# Tuning an antibody against a DUF7793 domain protein

The starting design is an antibody Fv that sits mainly on helical residues of its target, a DUF7793 domain-containing protein from Candidatus Amesbacteria.

Target: MPNQVFLGEDGFIHNIVQGDQDATAAQYIHDQTVKLASQLSVSNRPIKILSDLTDIGKVDSNARRIASNIIQETEVNKVAIFGGNRLMRHMVNLVIKATGKTDRVRYFDAFDQAISWLKS

Starting design: VH: EVQLLESGGGVVQPGGSLRLSCAASGFTFSDYDMNWVRQAPGRGLEWVSAIIPHKRITYYADSVKGRFTISRDNSKNTLYLQMNSLRAEDTAVYYCAKDSNFDDDDDYGNSLAYWGQGTLVTVSS VL: DIVMTQSPLSLPVTPGEPASISCRSSQSLDVLGEENLLDWYLQKPGQSPQLLIYLAYNRFSGVPDRFSGSGSGTDFTLKISRVEAEDVGVYYCMQYYGDPDTFGQGTRLEIK

Predicted complex (target, then binder):
Amino acid sequence: MPNQVFLGEDGFIHNIVQGDQDATAAQYIHDQTVKLASQLSVSNRPIKILSDLTDIGKVDSNARRIASNIIQETEVNKVAIFGGNRLMRHMVNLVIKATGKTDRVRYFDAFDQAISWLKS
Amino acid sequence: EVQLLESGGGVVQPGGSLRLSCAASGFTFSDYDMNWVRQAPGRGLEWVSAIIPHKRITYYADSVKGRFTISRDNSKNTLYLQMNSLRAEDTAVYYCAKDSNFDDDDDYGNSLAYWGQGTLVTVSS
Amino acid sequence: DIVMTQSPLSLPVTPGEPASISCRSSQSLDVLGEENLLDWYLQKPGQSPQLLIYLAYNRFSGVPDRFSGSGSGTDFTLKISRVEAEDVGVYYCMQYYGDPDTFGQGTRLEIK
């Protein structure tokens, strides 16, 4: 299974996104993220997500739409996204702007920056 | 005011090595992508390499992969280019360039907004 | 690599007349129908390159409004509405959609 979604000891939901992303791959991330977010919500814990795009491949339009829906449908406190190539950085930022949640969802070039922001 | 100052250019034989430096000031160096772009005499521009704020992630033109290594020292506000196995076609003026892409402001491009004055590398037998 | 092809390669212009420079990419530079990852640069004689237009359409700070960019996908144009003597130099388009970033071969604008 190339994509991984888990609740870390840091209290963050971790998405490790690997390889080409189609609707099936993105739906897996969506479903697992919603499941973990529901667990955190029941426990009155903040919903903070760290998405690692370091090894991401090509992303089709359906996968992009599903990723946007995660942000819209989940009452997240913060989503930090990092890694990927320079094209992915532009794509992610355009999607973030389209959601209107630029105060809660941000792209970073590196892990350290993403973690620092999630803890703030 | 953004300032970029390249140094370390010179004359070297084919197969030799050089290390270029770019001293940066006037901005928070650690927040920005940094680039090397070169221009052979009388020729056009060729993008060579980029490094994002976190120094793990580097990009290279095919013509230099495996021979050149970009790096940065954020504590010294300095960008480097280690050039090994130099060839005659590597002869060029090498420019350090800062893009404006990292912040949540309006500036999203990998646009090369600020350039140094360049340093000449000559690979001559 | 994405190949960027400029035309013309040499462009003699009478001062006060318009100029138009074409740039074609070997694949689309469009992101989500919103942005085109294409910049224009000018290198004046004896100087380092300078940014003119970013994201296909946007003038960088300090660039006169006689410069404009247009196009999308694979075909882009830089226009100068009235060429002035200080516009002499070599114009480059650059894409940063693909890895690596690549420049066009340059268009040399000169006063005739």

Numbering runs sequentially along each chain, and binder residues are marked heavy or light. Heavy Asp33 forms a salt bridge with target Arg89, while heavy Asp99 and light Asp101 pair with target Arg86. The light CDR loops lie against target Leu87, His90, Met91 and Leu94.

All structures and effects here are computed predictions, judged at the interface, rather than measurements. Each mutant is compared with the parent sequence, the best design so far.

## 1. Light D99N

Light Asp99 in CDR-L3 has no steady target contact. What does removing its charge do?

Result: Predicted binding is weaker, and the mutant has no reliable pose. Attraction to nearby target Arg86 may matter even without steady contact.

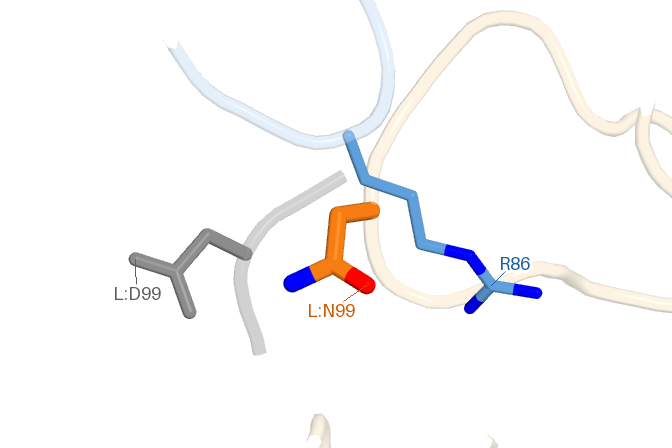
Light D99N near target Arg86, with the old side chain gray, the new one orange and target residues blue. Throughout, dashed lines are the polar contacts of just the one model drawn; a bond that most other predictions lack is treated as absent in the text.

## 2. Heavy Y59S, heavy N101S and light Y97I

Heavy Tyr59 (CDR-H2) rests on target Arg86, heavy Asn101 (CDR-H3) grazes target Arg89, and light Tyr97 (CDR-L3) meets target Leu87. How do smaller residues fare?

Result: Predicted affinity is lower, with the pose uncertain. Losing two aromatic rings could cost packing, but no mutation is tested alone.

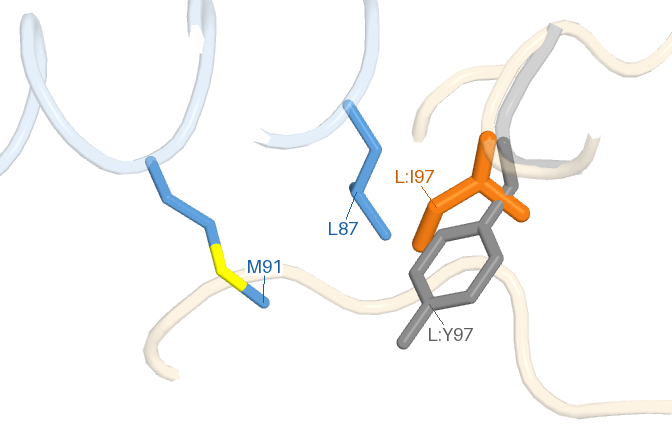
Light Y97I, overlaid on the parent's pose, with target Leu87 and Met91.

## 3. Heavy Y108T, light L37Q and light Y97M

Heavy Tyr108 (CDR-H3) hydrogen-bonds to target His90 and Lys97. Light Leu37 (CDR-L1) lies against that histidine, and light Tyr97 against target Leu87. What follows from replacing all three?

Result: The mutant has weaker predicted binding and cannot be placed confidently. Both mutants lacking light Tyr97 lose ground, hinting that its ring is useful, though each carries other mutations.

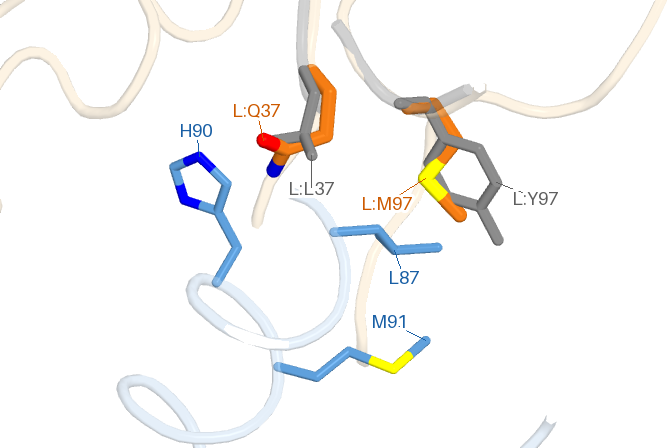
Light Y97M and L37Q, overlaid on the parent's pose, with target Leu87, His90 and Met91.

## 4. Heavy G109R

Heavy Gly109 in CDR-H3 only brushes target His90. What does a long, positive side chain do here?

Result: Predicted affinity is higher, and this mutant becomes the parent sequence. Heavy Tyr108 gains packing against target Arg89, perhaps because the loop shifts. The arginine itself lies near the like-charged target Lys97, so its own contacts do not explain the gain.

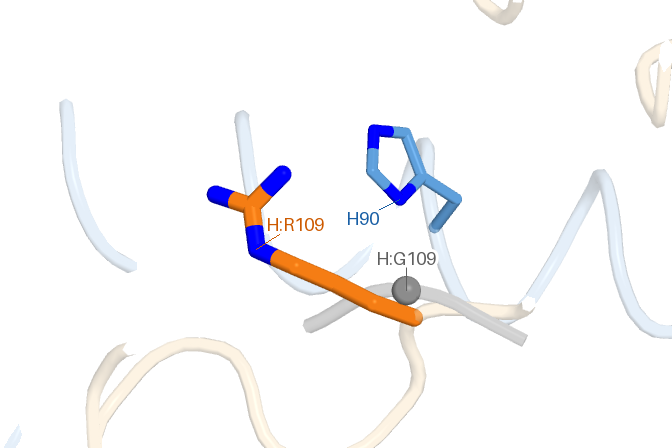
Heavy G109R beside target His90.

## 5. Heavy H54S

Heavy His54 in CDR-H2 leans on target Gln113. How does serine compare?

Result: Binding is predicted to be weaker. Serine only skims target Asp109, Ala110 and Gln113, and heavy Tyr108 loses its packing on target Arg89. Serine is probably too short to replace the ring.

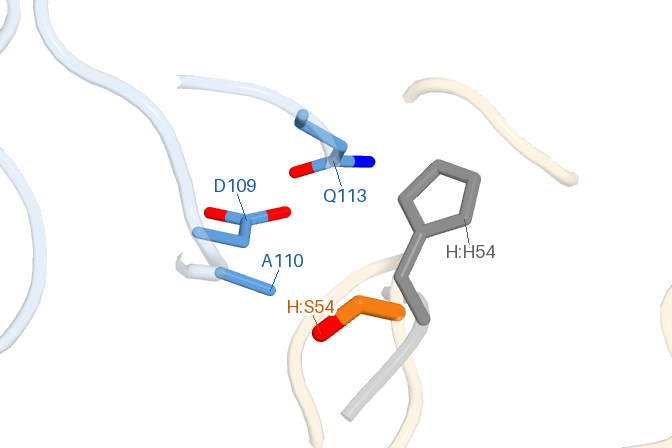
Heavy H54S with target Asp109, Ala110 and Gln113.

## 6. Heavy P53M, heavy Y59D and light E35D

In CDR-H2, heavy Pro53 grazes target Asp109 and heavy Tyr59 rests on target Arg86. Light Glu35 (CDR-L1) contacts target Leu94. What is the combined effect?

Result: Predicted affinity is about the same, so the parent sequence stays. Light Asp35 adds a hydrogen bond to target His90, heavy Asp59 has no steady contact, and heavy Met53 still only grazes the target. Gains and losses may cancel.

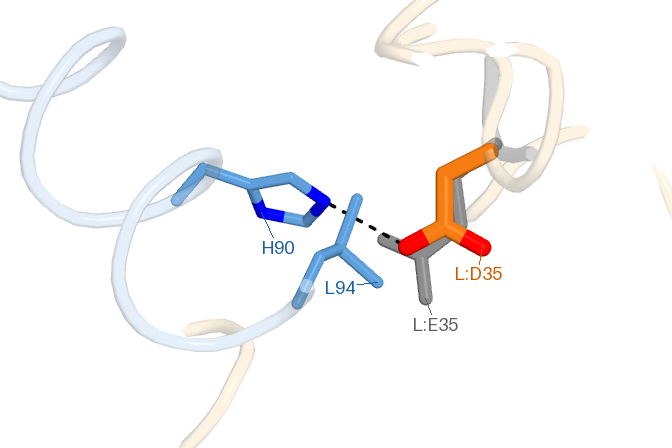
Light E35D with target His90 and Leu94.

## 7. Heavy K55S, D106Y and Y108S

Heavy Lys55 (CDR-H2) has no stable contact. In CDR-H3, heavy Asp106 forms a salt bridge with target Lys97, and heavy Tyr108 lies against target Arg89 and Asn93. How does this set perform?

Result: Predicted binding is stronger, and all three mutations are carried forward. The new residues make little contact themselves, but heavy Arg109 now packs against target Arg89, despite their like charges, and forms a salt bridge with target Asp109. Shrinking heavy residue 108 may make room for this, though no mutation can be credited alone.

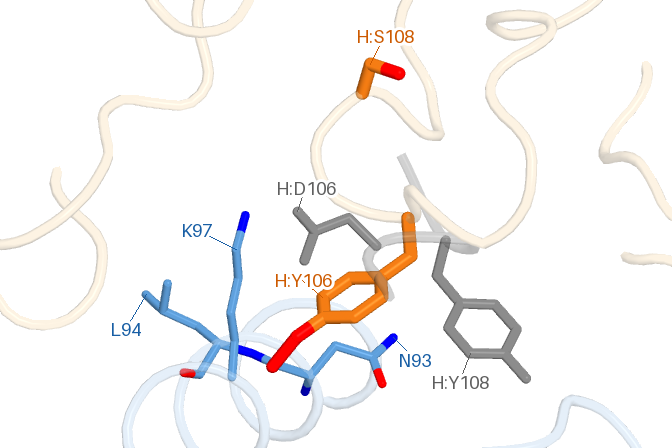
Heavy Y108S and D106Y with target Asn93, Leu94 and Lys97, the old binder overlaid on the new pose.

## 8. Light D101L

Light Asp101 in CDR-L3 forms a salt bridge with target Arg86. What happens with leucine, similar in shape but nonpolar?

Result: Predicted affinity is lower. Leucine packs against the arginine but cannot balance its charge, a likely cause. Heavy Arg109 also loses its salt bridge, and light Glu34 its contact with target Leu94.

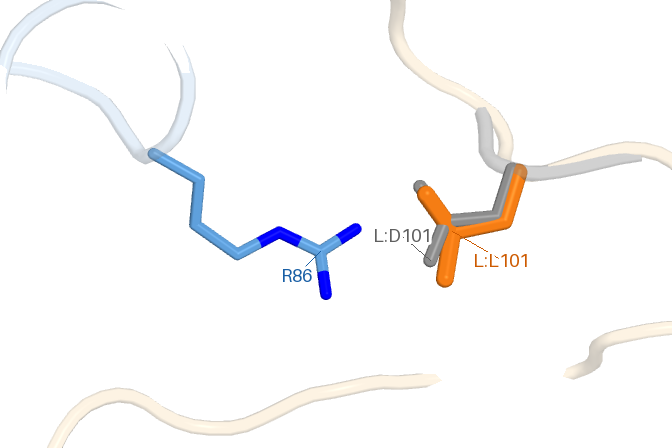
Light D101L beside target Arg86, the old binder overlaid on the new pose.

## 9. Heavy I57N and light E35D

Heavy Ile57 (CDR-H2) just reaches target Gly84. Light Glu35 now hydrogen-bonds to target His90 and lies against target Leu94. What does changing both do?

Result: The pair gives stronger predicted binding and joins the parent sequence. Both new residues keep the old contacts, which leaves the gain unexplained. Light E35D also appears in mutant 6, which shows no net change, so its own contribution is unclear.

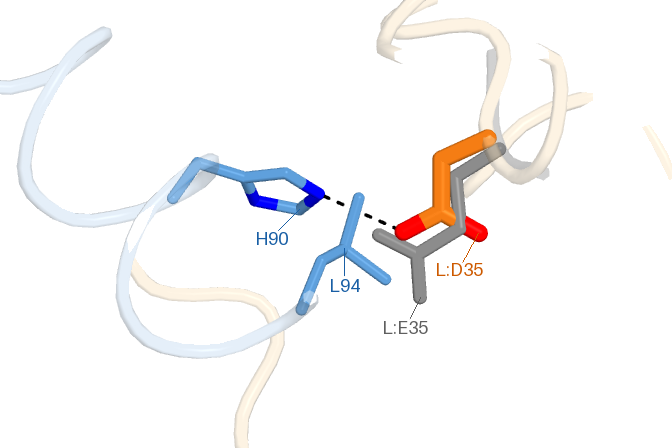
Light E35D next to target His90 and Leu94.

## 10. Heavy H54S, light E34V and light D101L

Heavy His54 contacts target Gln113, light Glu34 (CDR-L1) lies against target Leu94, and light Asp101 pairs with target Arg86. How do these mutations behave together?

Result: Predicted binding is weaker. Light Val34 keeps its contact, but heavy Ser54 has no steady partner and light Leu101 scarcely reaches the arginine. Those last two mutations each lower predicted affinity alone, so they probably contribute here.

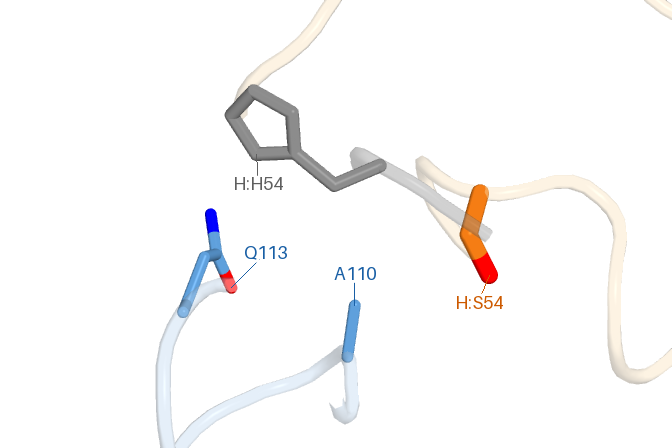
Heavy H54S with target Ala110 and Gln113.

## 11. Heavy P53H, N57Q and N110R

Heavy Pro53 now rests on target Asp109, heavy Asn57 grazes target Gly84, and heavy Asn110 (CDR-H3) hydrogen-bonds to target Arg89. What do larger side chains bring?

Result: Affinity is predicted to be lower. Heavy His53 gains a hydrogen bond to target Asp109, but heavy Arg110 sits near target Arg86 and Arg89, and heavy Arg109 loses its packing and salt bridge. Repulsion and crowding are plausible causes.

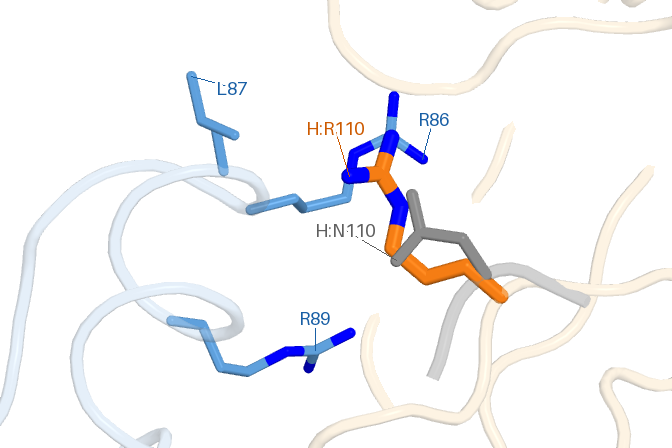
Heavy N110R with target Arg86, Leu87 and Arg89.

## 12. Heavy S100L

Heavy Ser100 in CDR-H3 makes no lasting target contact. What does leucine change?

Result: Predicted binding is essentially unchanged, and the mutation is not kept. Leucine finds no steady partner either, suggesting that this position lies outside the interface.

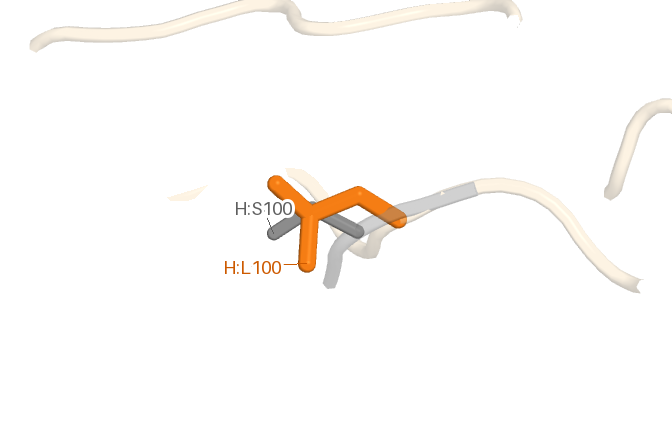
Heavy S100L, with no target residue close enough to draw.

## 13. Heavy N110F

Heavy Asn110 hydrogen-bonds to target Arg89. How does an aromatic ring fare in its place?

Result: Predicted affinity is far lower, and no dependable pose emerges. Phenylalanine cannot accept that hydrogen bond and, like arginine in mutant 11, may be too bulky.

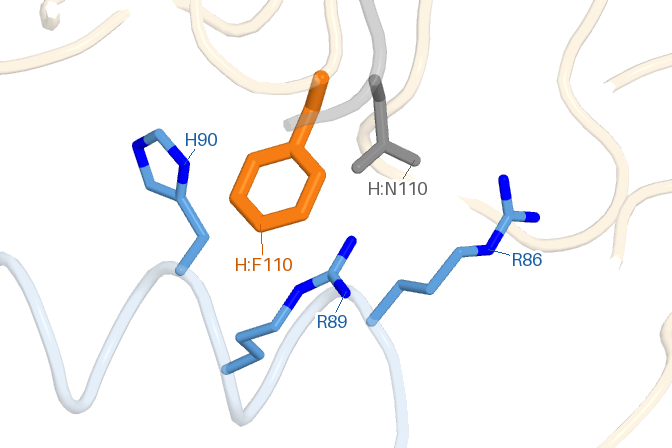
Heavy N110F, overlaid on the parent's pose, with target Arg86, Arg89 and His90.

## 14. Light D35F

Light Asp35 hydrogen-bonds to target His90 and touches target Leu94. What does phenylalanine do beside this mixed polar and nonpolar surface?

Result: Predicted binding is much weaker, with the placement uncertain. Aspartate and glutamate can both bond to the histidine, whereas the ring cannot and may crowd it.

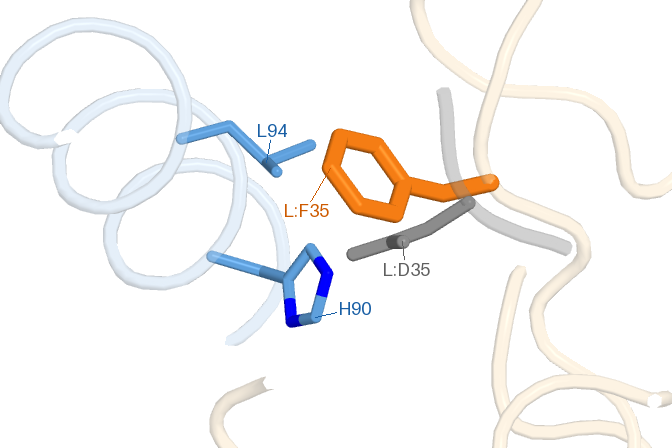
Light D35F, overlaid on the parent's pose, with target His90 and Leu94.

## 15. Heavy Y59H, light D35Y and light D99Y

Heavy Tyr59 packs against target Arg86 and hydrogen-bonds to its backbone, while light Asp99 now forms a salt bridge with that arginine. Light Asp35 contacts target His90 and Leu94. What comes of these aromatic replacements?

Result: The mutant has far lower predicted affinity and no trustworthy pose. Losing the two acids is a plausible cause, consistent with mutants 1 and 14, but the effects cannot be separated.

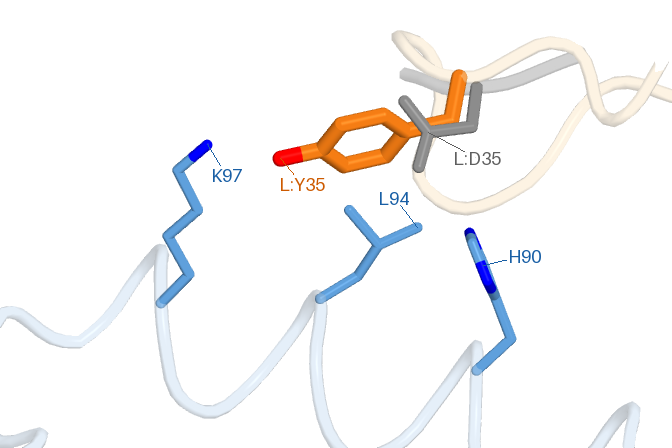
Light D35Y, overlaid on the parent's pose, with target His90, Leu94 and Lys97.

## The final design

Mutant 9 is the best overall, carrying heavy K55S, I57N, D106Y, Y108S and G109R with light E35D. Its predicted binding is far stronger than the starting design's, and its modelled interface is moderately confident.

Final design: VH: EVQLLESGGGVVQPGGSLRLSCAASGFTFSDYDMNWVRQAPGRGLEWVSAIIPHSRNTYYADSVKGRFTISRDNSKNTLYLQMNSLRAEDTAVYYCAKDSNFDDDYDSRNSLAYWGQGTLVTVSS VL: DIVMTQSPLSLPVTPGEPASISCRSSQSLDVLGEDNLLDWYLQKPGQSPQLLIYLAYNRFSGVPDRFSGSGSGTDFTLKISRVEAEDVGVYYCMQYYGDPDTFGQGTRLEIK

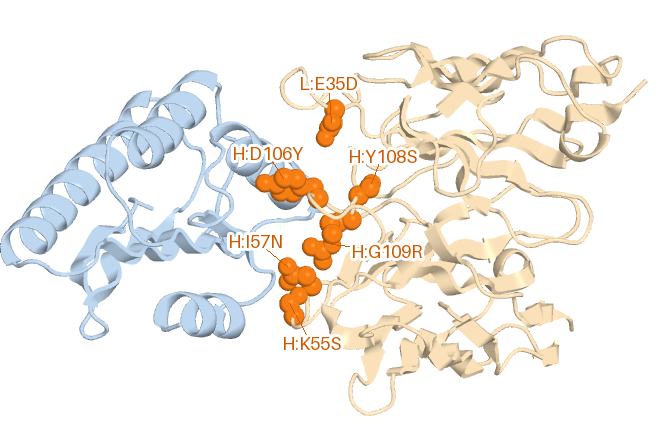
The final complex, with the target pale blue, the binder pale orange and side chains that differ from the start as orange spheres.

## What this target wants

The predictions favor acids facing the target's arginines: light Asp99 and Asp101 at Arg86, and heavy Asp33, never mutated here, at Arg89. They favor compact hydrogen-bonding partners at heavy 110 and light 35, for target Arg89 and His90. Heavy Arg109 is favored too, reaching target Asp109 in designs with serine at heavy 108.

Heavy His54 supplies useful packing on target Gln113. Heavy Tyr59 and light Tyr97 cover target Arg86 and Leu87, though neither is tested alone, and the unchanged light Val31 and Leu32 provide nonpolar cover for target Leu94.

The predictions argue against neutralizing light 99 or 101, shrinking heavy 54 to serine, and placing bulky residues at heavy 110 or aromatic rings at light 35.